The target is the adenylate cyclase Cya3 from Roseobacteraceae, possibly a single domain of it.

Target sequence: MGWLEVYADRPAEAFGHFEHAMRLSPLDPMNFNNLVGMASAHQISGGYGASADLFLRALMERPSAFWIHRNLAPALLAAGRIDEAEVSKAALLKAYPDMTIRRYKEAMVFSPQALEGFSVYLRKLGIPEE

Starting nanobody, numbered sequentially along the chain: QVQLVESGGGLVQAGGSLRLSCAASGFTYPPVFGYWYRQAPGKEREWVAAILIIDSVTRYADSVKGRFTISRDNAKNTVYLQMNSLKPEDTAVYYCNVKALSRSATSRSYWGQGTQVTVSA

Folding the sequences together gives this model.
Amino acid sequence: MGWLEVYADRPAEAFGHFEHAMRLSPLDPMNFNNLVGMASAHQISGGYGASADLFLRALMERPSAFWIHRNLAPALLAAGRIDEAEVSKAALLKAYPDMTIRRYKEAMVFSPQALEGFSVYLRKLGIPEE
Amino acid sequence: QVQLVESGGGLVQAGGSLRLSCAASGFTYPPVFGYWYRQAPGKEREWVAAILIIDSVTRYADSVKGRFTISRDNAKNTVYLQMNSLKPEDTAVYYCNVKALSRSATSRSYWGQGTQVTVSA
């Protein structure tokens, strides 16, 4: 349910659902998905610092989830955490050497408005458009 | 409670090598990013190297590429800086910096006290 609100660009409603799910099941598999969902909701609502922290927490749970850097790197830059954003970008390009803004938008299921907002920061990090 | 202990600094002749260590303890969550900075007398502190601790992805300042290597040992919660082919221009106090989530899951930046590296001609 929380992911439906994220996809529908309704982050305030999504927070309630993810927080409730995490209280009911603080253990392993559902926590990762809830962390990513809360991080995404924060990113859409402009809470870039909180978003980055939640994405980092998700990476600690699942270090092999390299796809998280697609959202983490722009969230870090948007939060003014440039030193971290550059390292996250390096991890992104290591995992996805052919990453472009177009491929990012094709791979993600967020609204066009949210995707364009995230893409501004990917572009500032030097990710090519094409 | 949270401590970063730097070691390995000292005096070395140009062309020599040193290995700096930054041992981390007292963290609720393991550090996520590790950095080395340096500050020469009368200069601004400058970034030297960075590592994504959970993945080993590294970055280096242009002035040290090919000579310095950042690494980590997660079992020991330690970040290293191997410094080879040292030059007098590398003389500085070297600072370890790590980023880690606090108990409240908010990211915080932690700094060591610094260790002096002096490279003589």

All structures and binding effects here are computed, not observed in experiments.

## Design 1: L52S and T106L

Problem: After L52S in CDR2 and T106L in CDR3, does the binder bind the target more or less avidly?

Solution: Far less avidly, the prediction says. Originally, L52 only grazes the target's H69, V87 and A91, and T106 grazes its D53. The mutant cannot be placed reliably on the target, and neither mutation can be blamed alone. The starting sequence remains the working design.

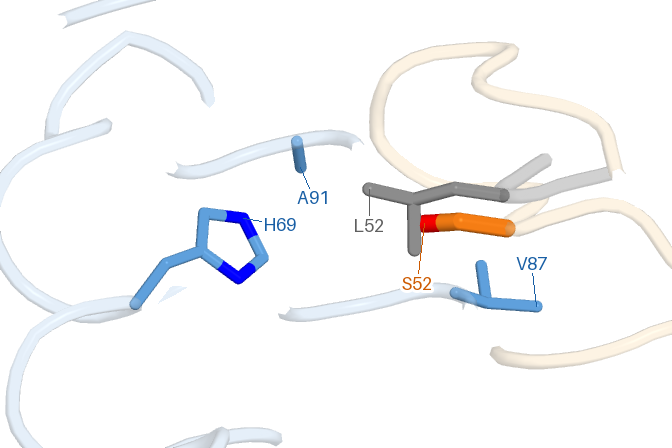
L52S beside the target's H69, V87 and A91, with the old side chain gray, the new one orange and target residues blue. Here and below, any dashes link polar atoms that lie close in one sampled model; the discussion ignores those that don't recur across predictions.

## Design 2: L101Y

Problem: Is L101Y, in CDR3, worth making?

Solution: Probably not; binding is predicted to fall sharply. L101 rests against the target's helical residues D53, R57 and M60. With tyrosine, no dependable binding mode emerges, perhaps because a long, rigid ring cannot fit where the branched leucine sits.

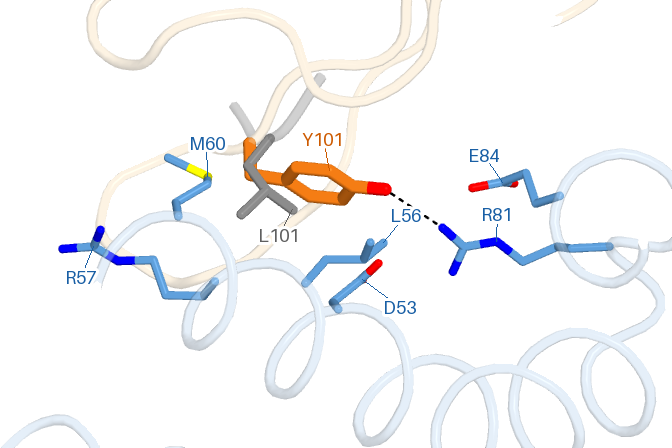
L101Y among the target's D53, L56, R57, M60, R81 and E84.

## Design 3: L52V

Problem: Does L52V by itself damage the interface?

Solution: Yes, binding likely suffers badly. Valine keeps the position hydrophobic and is only one carbon smaller, yet the complex becomes uncertain. Leucine's faint contacts with the target's H69, V87 and A91 hardly explain so large an effect. Its shape may help support CDR2.

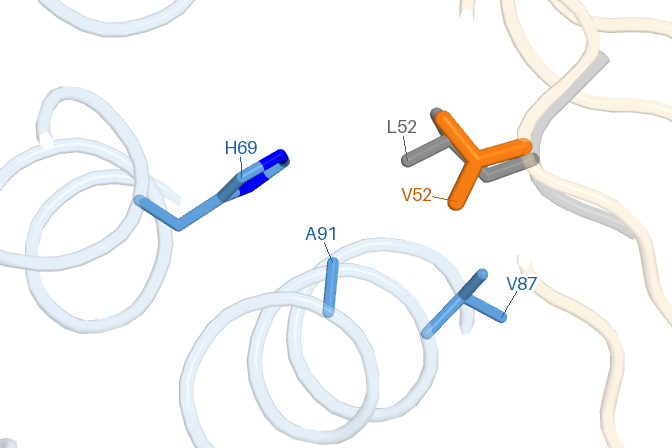
L52V near the target's H69, V87 and A91.

## Design 4: S107R

Problem: With S107R in CDR3, is this a worse binder than the working design?

Solution: No, it is predicted to bind better. S107 hydrogen-bonds to the target's R81 and, through its backbone, to D53. Arginine gives up the bond to R81 but keeps the backbone bond, lies against the target's R81 and E84, and forms a salt bridge with E84. That bridge and the added packing seem to outweigh having two positive charges close together. S107R enters the working design.

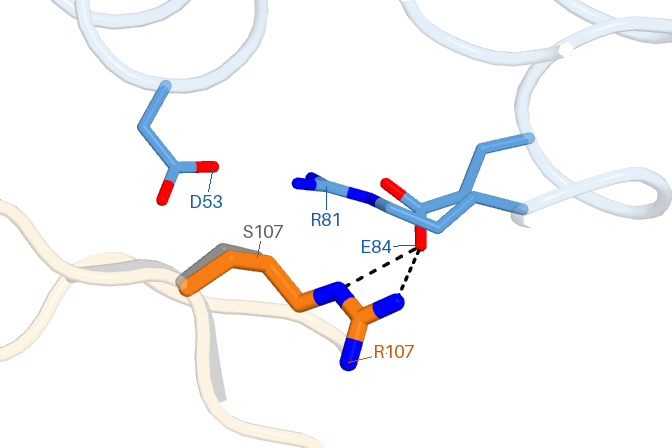
S107R with the target's D53, R81 and E84.

## Design 5: F33Y

Problem: How does F33Y, in CDR1, rate as a change to binding?

Solution: Harmful, most likely. Both rings pack against the target's L56, E84 and V87, and the binder's V32 even gains contact with the target's M60. The contacts thus leave the loss unexplained. Possibly the added hydroxyl sheds its water in a largely hydrophobic spot without finding a partner.

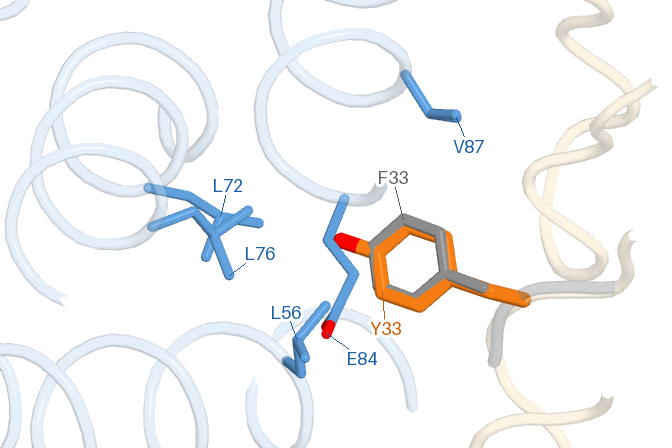
F33Y amid the target's L56, L72, L76, E84 and V87.

## Design 6: R59Y

Problem: Does R59Y, in CDR2, make the binder hold the target more or less avidly?

Solution: Much less avidly, by prediction. R59 lies along the target's E86, V87 and A90, whereas tyrosine keeps only E86. A flexible chain probably follows this helix better than a ring does. Its positive charge may also suit the acidic surroundings, although no salt bridge is modelled.

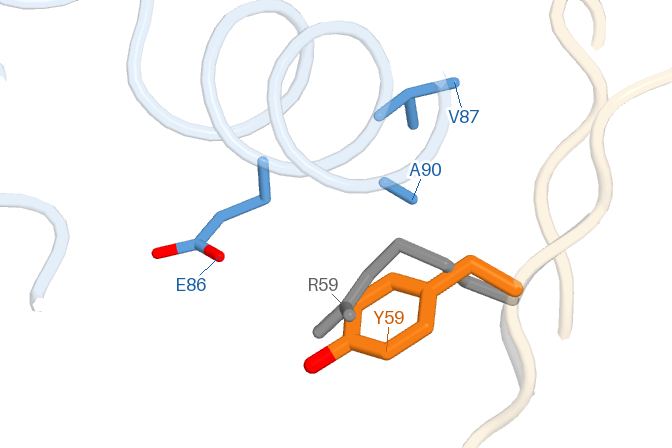
R59Y beside the target's E86, V87 and A90.

## Design 7: A50P

Problem: Would A50P, at the start of CDR2, pay off?

Solution: Probably not; a steep drop in binding is expected. A50 merely brushes the target's V87, and the proline variant has no trustworthy placement. Proline lacks a backbone NH and restricts the chain, so it may distort the strand leading into the loop.

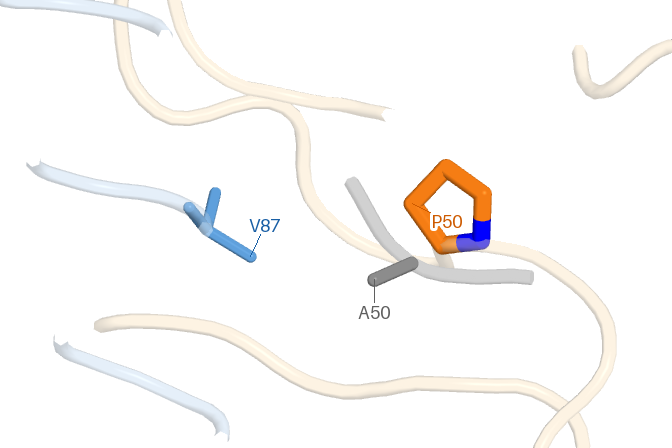
A50P near the target's V87, with the variant laid onto the earlier design's pose.

## Design 8: Y35R

Problem: Would Y35R, in CDR1, harm the interface?

Solution: Yes, binding is predicted to suffer severely. Y35 hydrogen-bonds to the backbone of the target's D83 and E84 and packs against D83 and V87. Arginine might look suited to these acidic neighbors, but it yields no convincing complex. The site seems to depend on a ring holding a hydroxyl in place, which charge cannot replace.

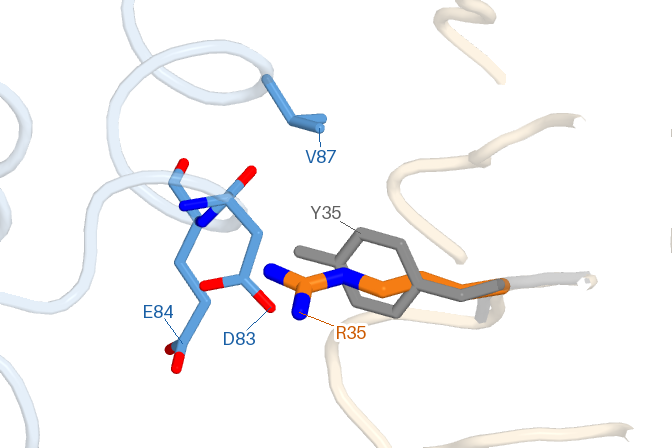
Y35R by the target's D83, E84 and V87, with the variant overlaid on the earlier design's pose.

## Design 9: V32I and R107W

Problem: Do V32I in CDR1 and R107W in CDR3 leave a worse binder than the working design?

Solution: Yes, far worse in the prediction. Beforehand, V32 touches the target's L56 and R107 forms its salt bridge with E84. Afterward, the binder's position is unresolved. Tryptophan cannot make that bridge and isoleucine adds bulk, but their effects cannot be separated here.

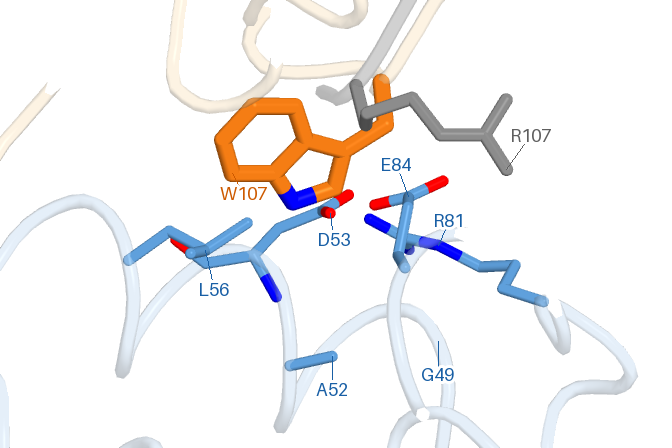
R107W near the target's D53, L56, R81 and E84, with the variant laid onto the earlier design's pose.

## Design 10: V57P and R107T

Problem: How would you rate V57P in CDR2 together with R107T?

Solution: Very harmful to binding, most likely. Proline keeps valine's contacts with the target's A90 and A91. Threonine hydrogen-bonds to the target's D53 and R81 but gives up the E84 salt bridge. Elsewhere, the binder's K99 gains a bridge to E84 and V32 reaches M60, while Y35 loses its bonds to the target backbone and R59 leaves A90. Those losses may matter most, though either mutation could cause them.

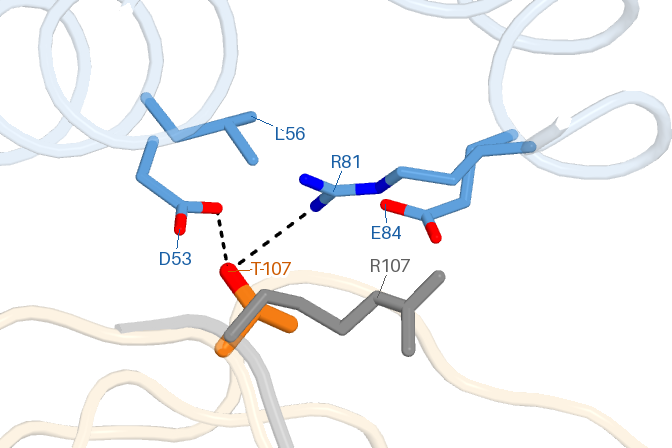
R107T with the target's D53, L56, R81 and E84.

## Design 11: F33Y and S56Y

Problem: With F33Y joined by S56Y in CDR2, is binding more or less avid?

Solution: Less avid, the modelling suggests. Y33 again keeps phenylalanine's contacts with the target's L56, E84 and V87. S56 has no lasting contact, and tyrosine there only skims the target's K94. The binder's L101 also loses touch with the target's D53. Since F33Y is unfavorable alone, S56Y evidently fails to rescue it.

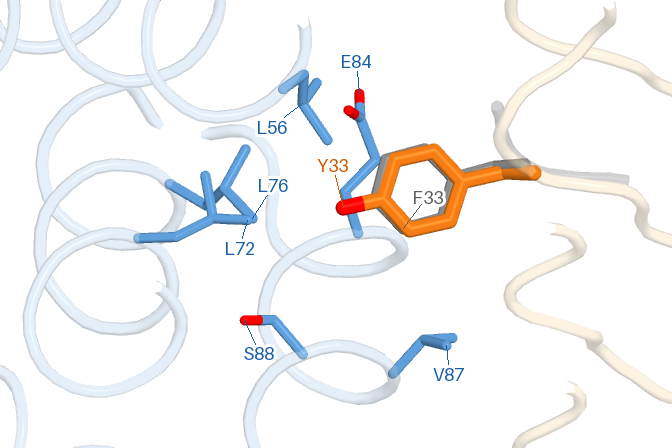
F33Y among the target's L56, L72, L76, E84, V87 and S88.

## Design 12: L52Y

Problem: Is L52Y worth adopting?

Solution: Probably not; computed binding falls a long way. Replacing leucine's light touch on the target's H69, V87 and A91 with a large ring leaves no credible binding mode. Smaller and larger replacements have now both fared poorly, suggesting that leucine's particular shape matters.

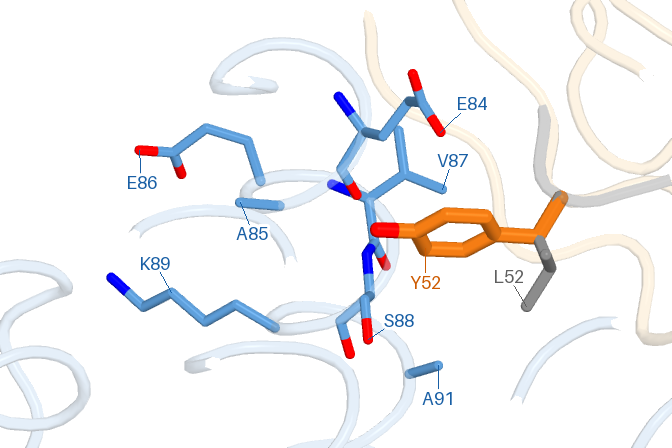
L52Y near the target's E84, V87, S88 and A91, with the variant overlaid on the earlier design's pose.

## Design 13: V57P

Problem: Does V57P on its own hurt the interface?

Solution: Yes, binding likely suffers greatly. Valine packs on the target's small A90 and A91, while this proline variant cannot be positioned with confidence. Proline may strain the backbone of CDR2. It could therefore account for the decline in design 10, although that variant retains a modelled complex.

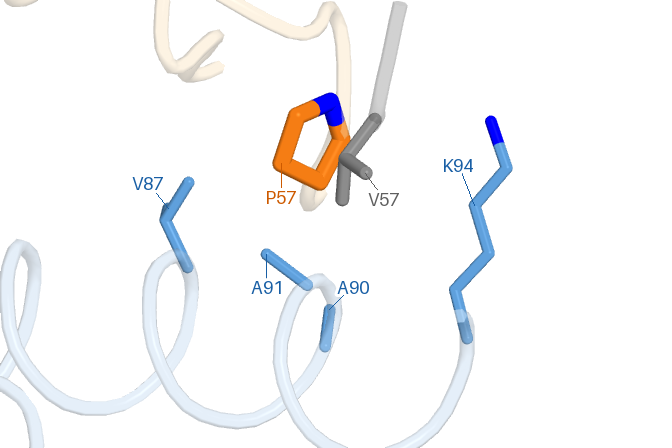
V57P near the target's V87, A90, A91 and K94.

## Design 14: Y29W

Problem: After Y29W in CDR1, is the binder worse than the working design?

Solution: No, it is expected to bind about the same. Tyrosine and tryptophan both lean on the target's R57 and M60. There appears to be room for either ring, but the larger one finds no new partner. The working design keeps Y29.

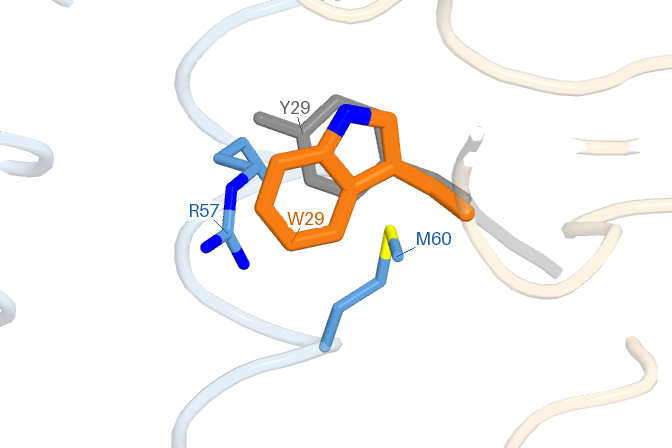
Y29W against the target's R57 and M60.

## Design 15: P30D and I54V

Problem: How do P30D in CDR1 and I54V in CDR2 rate for binding?

Solution: Beneficial, most likely. P30 scarcely reaches the target's M60, whereas aspartate packs against it and forms a salt bridge with R57. Valine keeps isoleucine's contact with the target's L59 and adds P63.

Other contacts shift too. The binder's D55 gains a hydrogen bond to the target's H69, K99 a salt bridge to E84, and V32 contact with M60. Meanwhile Y29 leaves M60, and R107 loses its backbone bond to D53 and its packing on E84, though their salt bridge survives. Pairing a charge with the target's R57 is a plausible source of the gain, but neither mutation is tested alone. Both join the working design.

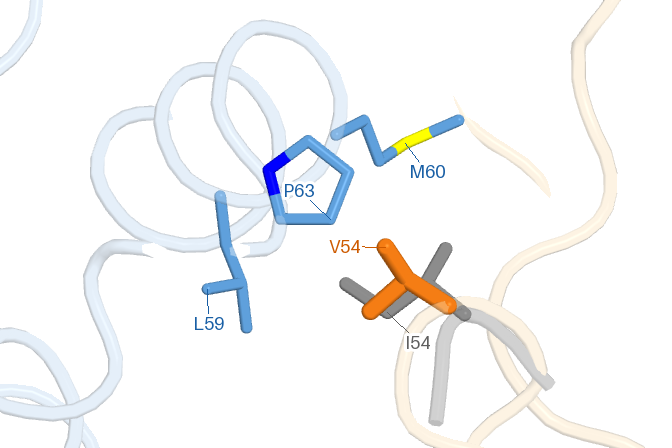
I54V beside the target's L59, M60 and P63.

## Design 16: D55M and S102D

Problem: After D55M in CDR2 and S102D in CDR3, does the binder bind more or less avidly?

Solution: Far less avidly, as modelled. Methionine trades the hydrogen bond to the target's H69 for packing against F66, H69 and A91. S102 has a backbone hydrogen bond to the target's R57, but aspartate hardly meets that residue despite its opposite charge. The binder also loses the K99 bridge to the target's E84, V32's contact with L56 and R107's with D53. The lost polar bonds may outweigh the new packing, but the blame cannot be divided.

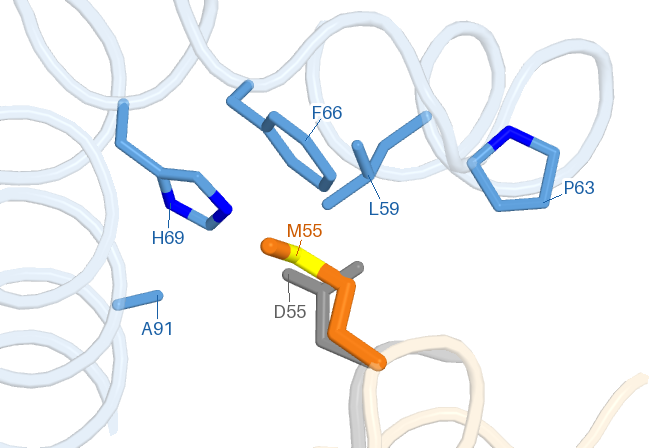
D55M among the target's L59, P63, F66, H69 and A91.

## Design 17: F33A and A50M

Problem: Are F33A and A50M worth making together?

Solution: Probably not; a large loss of binding is predicted. F33 packs on the target's L56, E84 and V87, and A50 just reaches V87. Shrinking one while enlarging the other produces no reliable complex. Methionine may fail to fill the space the ring leaves, or may crowd its own site.

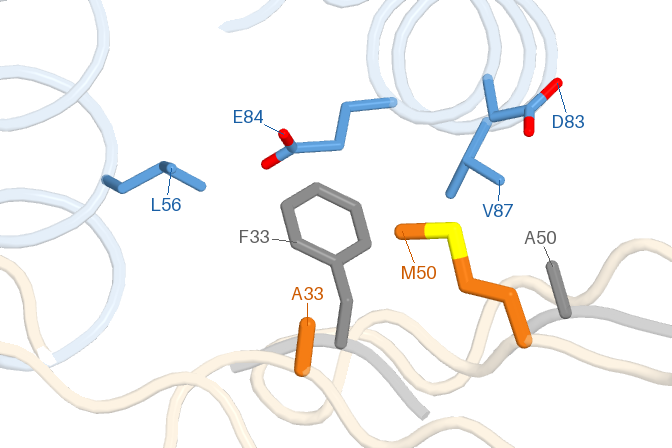
F33A and A50M near the target's L56, D83, E84 and V87.

## Design 18: D55Q

Problem: Does D55Q damage the interface?

Solution: No, it likely benefits binding. Like aspartate, glutamine hydrogen-bonds to the target's H69. It also bonds to the backbone of P63, in a target loop, and packs against L59 and F66. Its longer, neutral side chain appears to combine packing with polar bonds that methionine cannot supply. D55Q is carried forward.

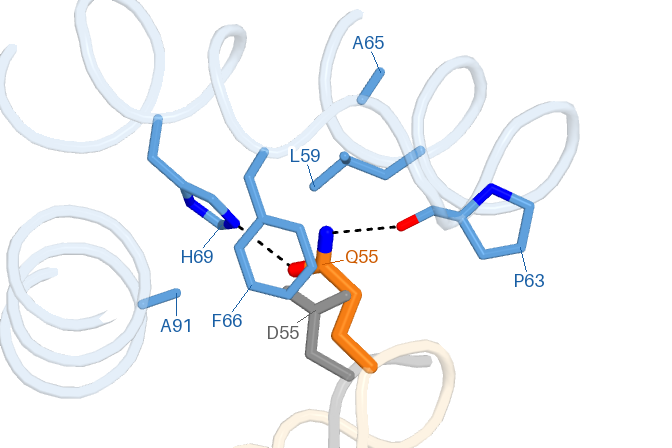
D55Q with the target's L59, P63, A65, F66, H69 and A91.

## What the target favors

Design 18 is the best overall. It carries P30D, I54V, D55Q and S107R, and is predicted to bind far better than the starting nanobody, with a confidently modelled interface.

Final sequence: QVQLVESGGGLVQAGGSLRLSCAASGFTYDPVFGYWYRQAPGKEREWVAAILIVQSVTRYADSVKGRFTISRDNAKNTVYLQMNSLKPEDTAVYYCNVKALSRSATRRSYWGQGTQVTVSA

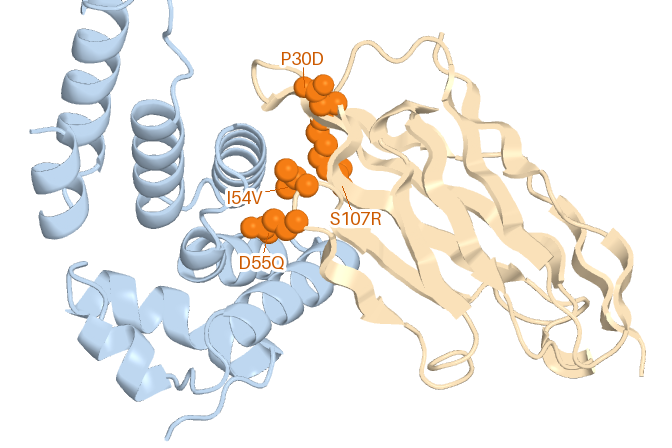
The final complex, with the target pale blue, the binder pale orange and side chains that differ from the start as orange spheres.

The predictions favor keeping the binder's hydrophobic contacts: F33 on the target's L56, E84 and V87, L101 on its D53, L56 and R57, and V57 on its F66, A90 and A91. They also favor Y35 for bonding to the target backbone, R59 for lying along the helix, and leucine at 52.

Around these, the target appears to reward well-placed polar groups. Its acidic D83 and E84 take the binder's K99, and E84 also takes R107. The pocket by its P63, F66 and H69 suits a long, neutral hydrogen-bonding side chain, Q55. D30 facing the target's R57 and V54 on its L59 and P63 are supported only as a pair.

The predictions argue against proline at binder positions 50 and 57, tyrosine at 33, 52, 59 and 101, valine at 52, and arginine at 35. A larger ring at 29 is tolerated but brings no expected gain.